Biochemist: The target is a bacterial DNA alkylation repair enzyme: MTARPTLTAHLIESITVLSVWTGTDSERIRRFTSEALCPRGVWAKHIAALKHDPELGLQILEPLRSDTSRYVQDSVANWINDASKTQPEWVGQFADRWLQESPTPETTRIVSRGLRSIRD

The starting minibinder is: RTKKEKKLLKSMIRLLKILPKVNPDLSSEMQGKYDKAYKHFESALNGDSEVSLEKLFSDFEDFYYEIKKINRKEDDEEEEEEDEEEEEEEEE

Predicted structure:
Amino acid sequence: MTARPTLTAHLIESITVLSVWTGTDSERIRRFTSEALCPRGVWAKHIAALKHDPELGLQILEPLRSDTSRYVQDSVANWINDASKTQPEWVGQFADRWLQESPTPETTRIVSRGLRSIRD
Amino acid sequence: RTKKEKKLLKSMIRLLKILPKVNPDLSSEMQGKYDKAYKHFESALNGDSEVSLEKLFSDFEDFYYEIKKINRKEDDEEEEEEDEEEEEEEEE
Repeated sequence: MTARPTLTAHLIESITVLSVWTGTDSERIRRFTSEALCPRGVWAKHIAALKHDPELGLQILEPLRSDTSRYVQDSVANWINDASKTQPEWVGQFADRWLQESPTPETTRIVSRGLRSIRD
Repeated sequence: RTKKEKKLLKSMIRLLKILPKVNPDLSSEMQGKYDKAYKHFESALNGDSEVSLEKLFSDFEDFYYEIKKINRKEDDEEEEEEDEEEEEEEEE
């Protein structure tokens, strides 16, 4: 039996809303967007899709990829690290893309910390 | 409030409405906390309140983490039971 469509629709709506929050001035709000869609968040308890299709969460991570707050950077890096344990090739590919598109110290710190389990 | 701030408030309300839908067994106490938070956000959107976006988000976050705490307690209880359920059905 597939995932329930109602929960999937709520997940997609939540991702859309949270992507707006990534543009706020508050580092607390920006960090929450990364925390909410992690495997241990409220949505992931009921939606296996977040565990098996990390691209669903990428909409939230993309605006945060060069965030100036270490508080946000650490949360994004931890998300990447967790995802790299099950999807190492996919994570490596988007992380390399991030470094090419956003060659900033902030992006470098995030990627370096996030890939620590699969790269030196 | 600016146009960006109103858009943020509307999105907070949308997300606040989703939380009970993905957690359908909220107690009456939690439903009351939801109703209170929802009214605070509505008042802020209508211009009836000067409460900062940070305070409103703090209220939303409190509600979110109370749900998360309940979910963790259920997870702990389920882990104790799962060790005995893994062999109940044969395949093929």

Structural biologist: All the structures and effects on binding here are computed rather than measured, so they may be mistaken.

Biochemist: Round one makes the replacements I67->R/E78->K in the binder's third helix. What happens?

Structural biologist: Predicted affinity is lower, so the starting design stays. I67 rests against target V42, which arginine only grazes. E78 lies at the edge of target K45's reach, and lysine there finds no lasting partner. Trading a hydrophobic contact for a charge, and putting a positive residue near K45, could both contribute.

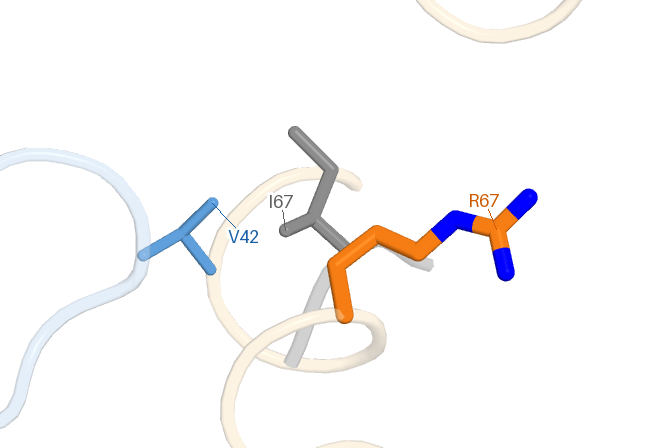
I67->R beside target V42, with the old binder overlaid on the new pose, the old side chain gray, the new one orange and the target's residues blue. In every panel, a dashed line is a polar contact in that particular model; the text follows the consensus of the predictions, so the two can differ.

Biochemist: What about N23->F/K68->R/E90->Y in round two?

Structural biologist: This is predicted to bind more tightly and becomes the best design so far. In the loop after the binder's first helix, N23 only brushes target V42 and H46, whereas phenylalanine settles against V42. Arginine at 68 has less contact with V42 than lysine does, and position 90 stays off the target. An aromatic ring covering a hydrophobic side chain is a plausible cause, though it is not tested alone.

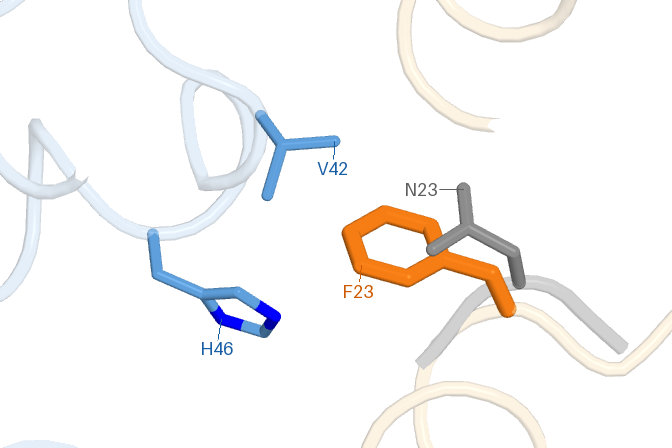
N23->F with target V42 and H46.

Biochemist: Round three tries F60->K/R68->L on that design, both in helix three.

Structural biologist: The pair is expected to hurt and is dropped. F60 lies against the target's aromatic W21 and F32, and lysine keeps neither contact. Leucine at 68 reaches target F32, A36 and W43, but the binder shifts. Those gains probably cannot make up for the missing ring.

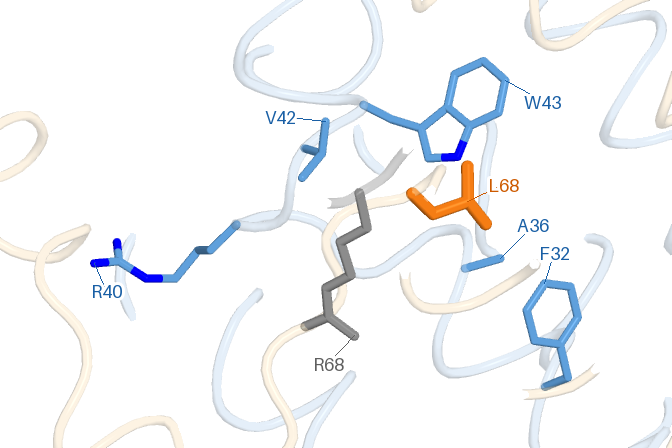
R68->L with target F32, A36, R40, V42 and W43.

Biochemist: And L19->P/E61->L/E85->L in round four?

Structural biologist: Predicted affinity is much lower, and none is kept. Proline loses L19's contact with target W43 and may distort the binder's first helix. In helix three, leucine at 61 lies against target R28 and F32 but cannot make glutamate's salt bridge to R28. Position 85 loses a faint touch on target R40, and the whole pose moves.

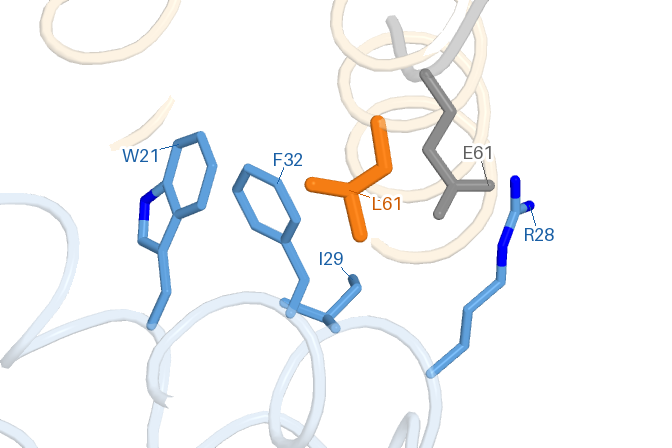
E61->L with target W21, R28, I29 and F32.

Biochemist: How does V22->A/E82->R fare in round five?

Structural biologist: It is predicted to bind more weakly, so we keep the round two design. V22, at the end of helix one, touches target L7, H10 and W43, while alanine reaches only W43. Position 82 gives up a marginal contact with target R40. The smaller side chain at 22 likely leaves hydrophobic surface uncovered.

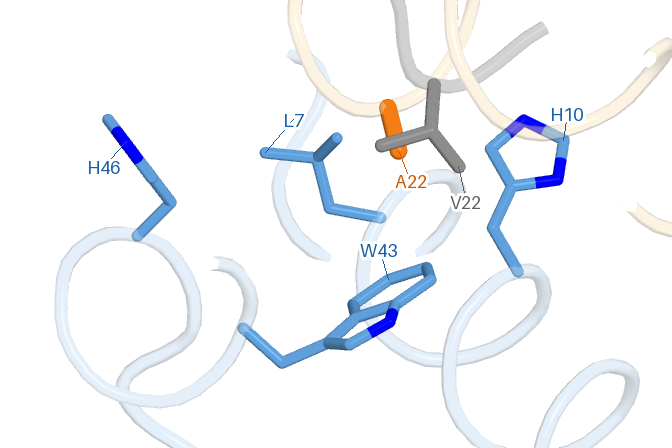
V22->A with target L7, H10, W43 and H46.

Biochemist: Round six brings L19->W/F23->T/S58->F.

Structural biologist: Predicted binding is reduced, and the set is discarded. Tryptophan at 19 contacts target F32 instead of W43, and threonine at 23 hardly reaches target V42. In helix three, S58 hydrogen-bonds to target R28, which phenylalanine's side chain cannot do. Each position loses something, so the blame could lie with any of them.

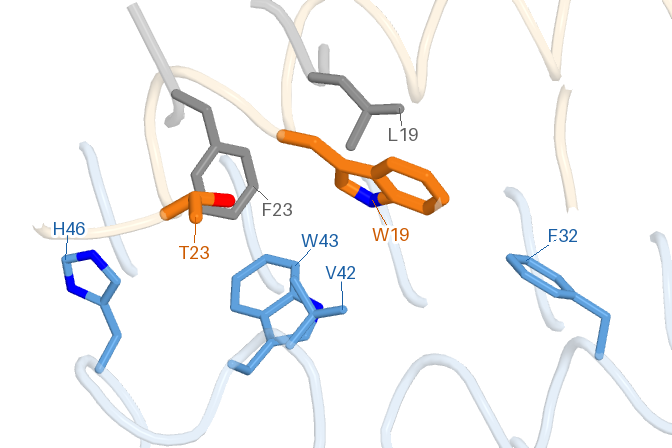
L19->W/F23->T with target F32, V42, W43 and H46.

Biochemist: What do S11->Q/F57->L do in round seven?

Structural biologist: They are predicted to be very damaging and are set aside. In helix one, S11 hydrogen-bonds to target W21. In helix three, F57 nestles among target W21, R28, I29 and F32. The variant cannot be placed reliably, so its contacts are unknown. Glutamine may be too long for the serine's spot, or leucine too small for the ring's.

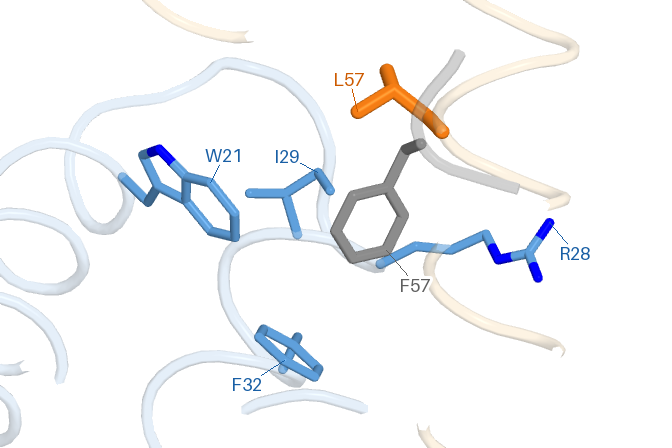
F57->L with target W21, R28, I29 and F32.

Biochemist: Round eight is I18->V/E61->K/E81->N.

Structural biologist: Predicted affinity is lower, and the best design so far stands. Valine preserves I18's contacts from helix one to target H10 and E13. Lysine at 61 touches target F32 but loses the salt bridge to R28, and binder S58's hydrogen bond to that arginine goes too. Position 81 loses only a glancing contact with target R40. I suspect the charge reversal beside R28.

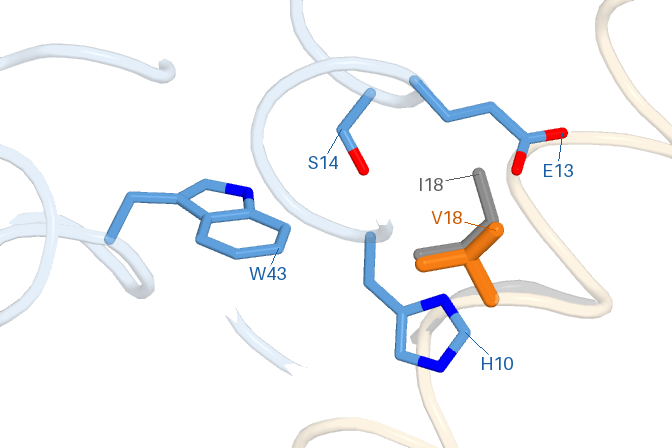
I18->V with target H10, E13, S14 and W43.

Biochemist: And round nine, with L15->A/L19->K in helix one?

Structural biologist: The binder is predicted to bind far more weakly, so both leucines stay. L15 sits against target S14, L18 and W21, and L19 against target W43. No dependable pose emerges for the variant. Shrinking one leucine and putting a charge in place of the other presumably strips this helix of much of its hydrophobic face.

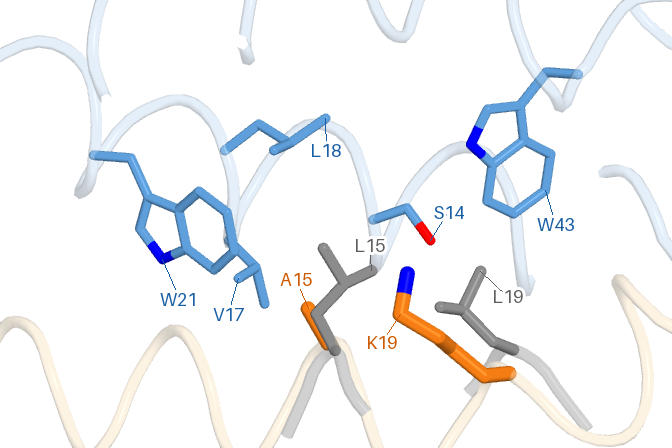
L15->A/L19->K overlaid on the earlier design's pose, with target S14, V17, L18, W21 and W43.

Biochemist: What comes of K21->Q/Y64->F in round ten?

Structural biologist: These are expected to hurt and are not adopted. Glutamine at binder position 21, in helix one, still touches target H10. In helix three, phenylalanine keeps Y64's contact with target F32 and adds V42 and W43. The contacts don't explain the decline, though the binder does give up a charge and a hydroxyl.

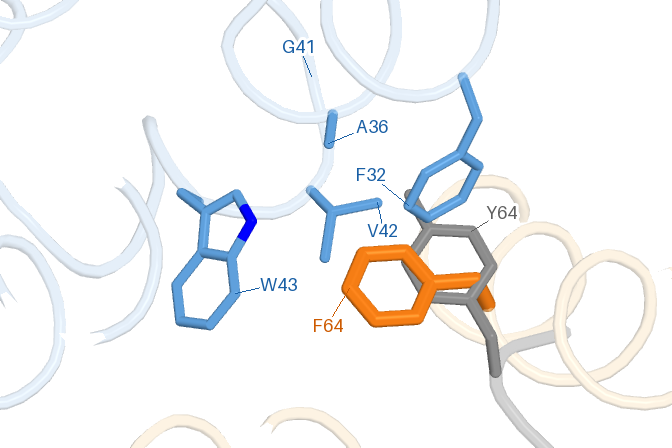
Y64->F with target F32, A36, G41, V42 and W43.

Biochemist: Round eleven changes two serines, S11->A/S58->G.

Structural biologist: Predicted binding is reduced, so the serines remain. Alanine at 11 touches target V20 but has no hydroxyl to bond with W21, and glycine at 58 loses the hydrogen bond to target R28. Binder L15 and F60 also come away from target W21. These small polar residues may help seat their larger neighbours, and glycine can also loosen a helix.

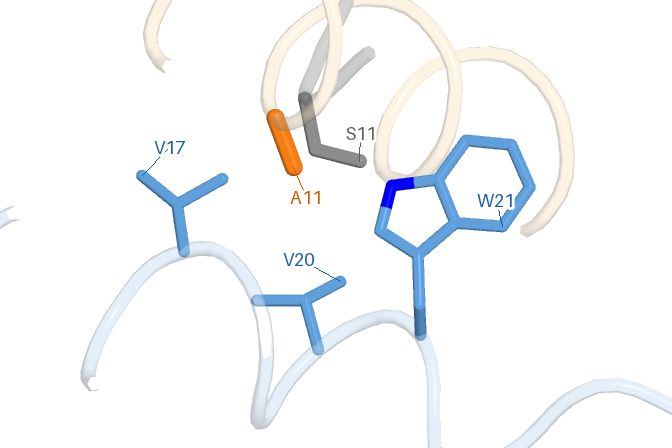
S11->A with target V17, V20 and W21.

Biochemist: What about F60->Y/Y64->W in round twelve?

Structural biologist: Predicted affinity is lower, and neither is carried forward. Tyrosine at 60 still meets target W21 and F32, while tryptophan at 64 extends beyond F32 to target A36, V42 and W43. Binder S58 loses its hydrogen bond to target R28, although binder E54 gains one to target S26. The contacts offer no clear cause, and as in round ten, broader contact at 64 comes without a predicted gain.

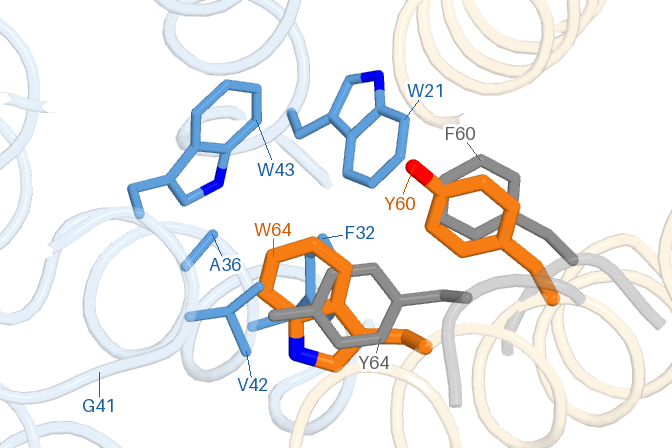
F60->Y/Y64->W with target W21, F32, A36, G41, V42 and W43.

Biochemist: Round thirteen pairs E54->D/R68->L in helix three.

Structural biologist: That is predicted to be damaging and is left behind. E54 skims target S26 and R28, and the shorter aspartate holds neither. Leucine at 68, like arginine, only grazes target V42 this time. The pose shifts, and binder L15 leaves target L18. Both also happen in round three, so leucine at 68 may unsettle the fit, but it is never tried alone.

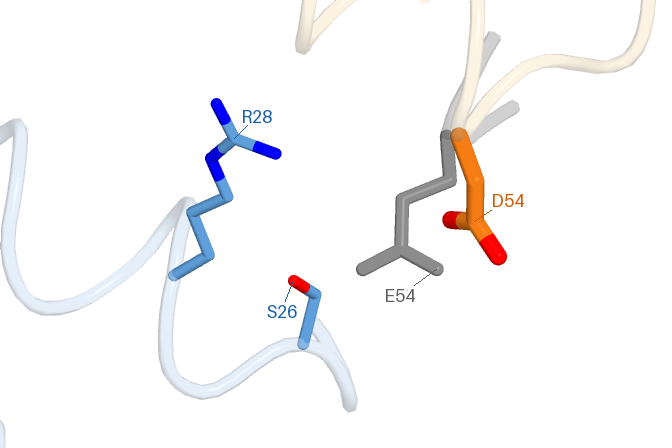
E54->D with target S26 and R28.

Biochemist: How do M12->F/S58->N do in round fourteen?

Structural biologist: Predicted binding is improved, making this the best design so far. In helix one, M12 contacts target W21, and phenylalanine spans both W21 and I29. Asparagine at 58 preserves the hydrogen bond to target R28. Binder L53 and V22 pick up target I29 and I47 respectively, while binder F57 loses target W21 and binder L15 loses target L18. The rigid ring may fill this hydrophobic patch better, but asparagine could share the credit.

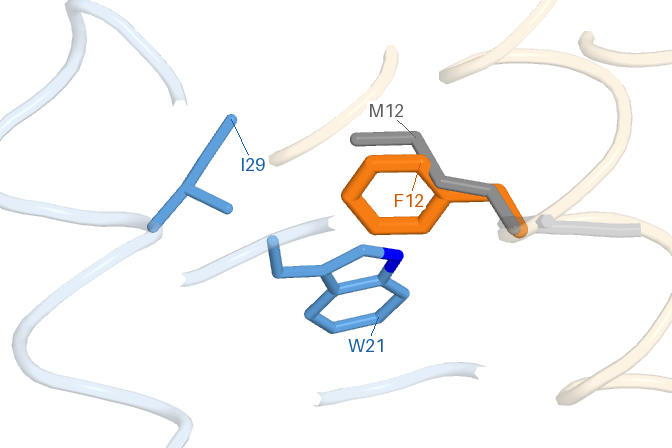
M12->F with target W21 and I29.

Biochemist: Round fifteen puts R14->K/I18->V into helix one of that design.

Structural biologist: It is predicted to bind more weakly, so both are rejected. Binder R14 lies along target E13 and V17 and forms a salt bridge with E13. Lysine stays in touch with both but loses the bridge. Valine at 18 again keeps target H10 and E13. Arginine's reach and broad charged tip may suit E13 better, though a cost from valine cannot be excluded.

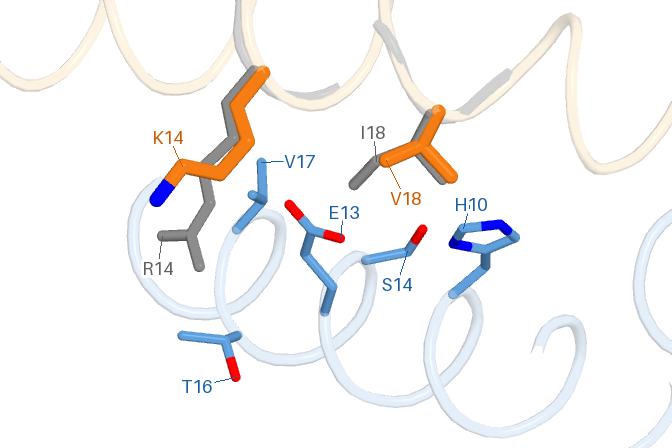
R14->K/I18->V with target H10, E13, S14, T16 and V17.

Biochemist: And E54->W/E78->W in round sixteen?

Structural biologist: Predicted binding is essentially unchanged, and the round fourteen design stays. Tryptophan at 54 leans on target R28, which glutamate only brushes. At 78, a salt bridge to target K45 disappears with nothing in its place. A gain and a loss may cancel, or neither may matter much.

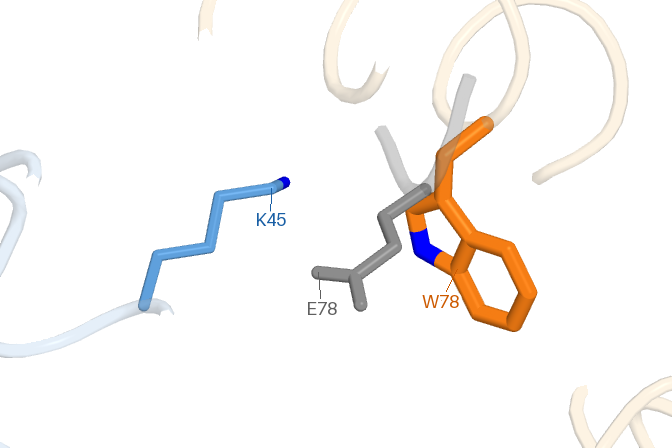
E78->W with target K45.

Biochemist: What happens with D48->K/E92->Q in round seventeen?

Structural biologist: The pair is predicted to be advantageous and gives a new best design so far. Position 48 is in a binder loop and 92 is at the chain's end. Neither has a stable contact with the target before or after, so the contacts don't account for the gain. Both replacements make a very acidic binder less negative, which might act indirectly.

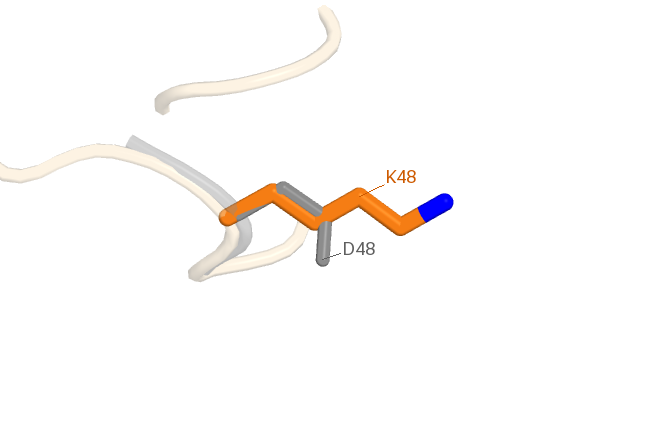
D48->K, with no target residue near enough to be drawn.

Biochemist: Round eighteen adds L15->F/V22->A/E61->I to that design.

Structural biologist: Predicted affinity is far lower, and all are dropped. Phenylalanine at 15 adds target L18 and F32 to leucine's S14, W21 and W43. Alanine at 22 lets go of target H10, W43 and I47. Isoleucine at 61 trades the salt bridge with target R28 for nonpolar contact with R28, I29 and F32. The binder shifts, and its F12 and L53 leave target I29. The larger ring may crowd the interface, but the other two replacements remove contacts as well.

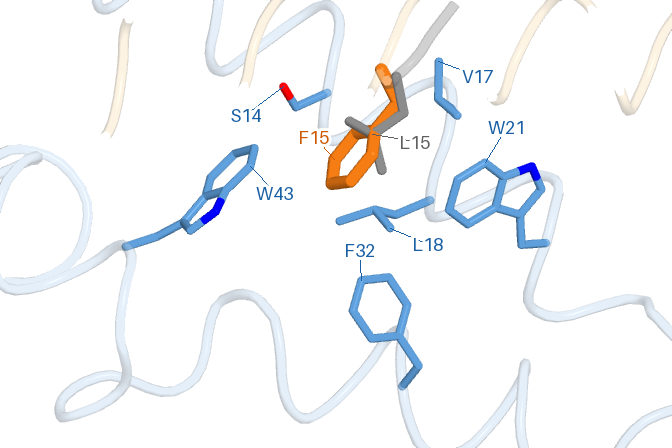
L15->F with target S14, V17, L18, W21, F32 and W43.

Biochemist: Round nineteen tries L53->Y/E61->D/I67->L, all in helix three.

Structural biologist: These are expected to hurt, so the round seventeen design holds. Tyrosine at 53 keeps leucine's contact with target I29, while leucine at 67 loses a light touch on target V42. Aspartate at 61 hardly reaches target R28, and binder E54's salt bridge to that arginine goes as well. This suggests that position 61 needs glutamate's length along with its charge.

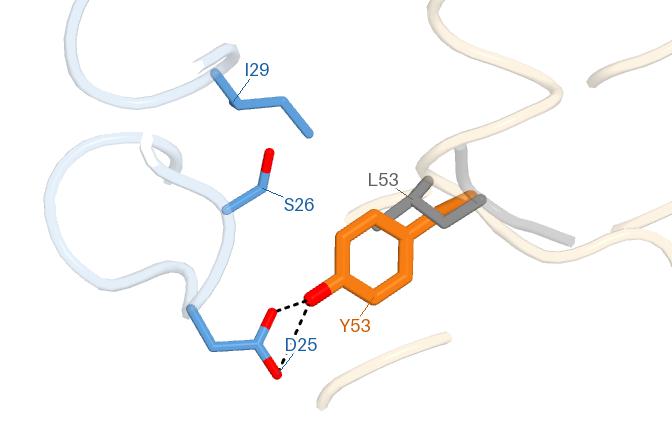
L53->Y with target D25, S26 and I29.

Biochemist: Which design is best overall?

Structural biologist: The one from round seventeen, carrying M12->F/N23->F/D48->K/S58->N/K68->R/E90->Y/E92->Q. Its predicted affinity is much higher than the starting design's, and its interface is modelled with confidence: RTKKEKKLLKSFIRLLKILPKVFPDLSSEMQGKYDKAYKHFESALNGKSEVSLEKLFNDFEDFYYEIRKINRKEDDEEEEEEDEEEEEEYEQ

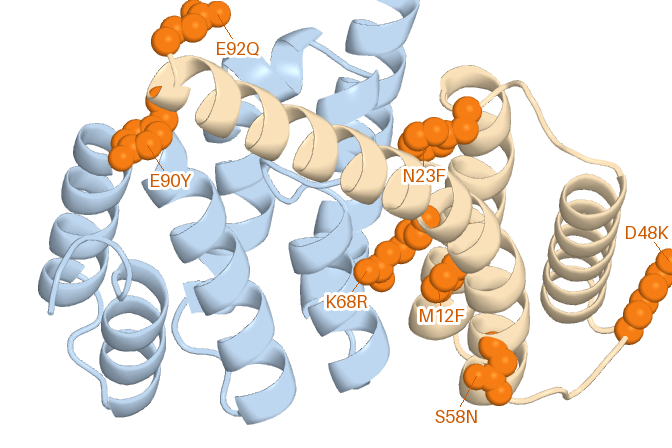
The whole final complex, with the target pale blue, the binder pale orange and the side chains that differ from the start shown as orange spheres.

Biochemist: So what does this target want from a binder?

Structural biologist: The predictions favor a close-fitting hydrophobic face over target W21, I29, F32, V42 and W43. The binder supplies rings at F12, F23, F57, F60 and Y64, and aliphatic side chains at L8, L15, L19, V22 and L53, with I18 against target H10 and E13.

Around that face, they favor polar partners of the right length. Binder S11 hydrogen-bonds to target W21, and binder R14 pairs with target E13. Target R28 takes salt bridges from binder E61 and E54 and a hydrogen bond from N58, though position 54 appears more forgiving. In the final model, binder R68 also pairs with target E35, and binder D75 with target K45.

They argue against charges or proline in the hydrophobic face, shrinking L15, V22 or F57, and removing, reversing or shortening the acid at 61. Extra contact alone is a poor guide, since variants that broaden it at 15 or 64 are predicted to bind more weakly. Because replacements always come in groups, these preferences for individual positions remain inferences.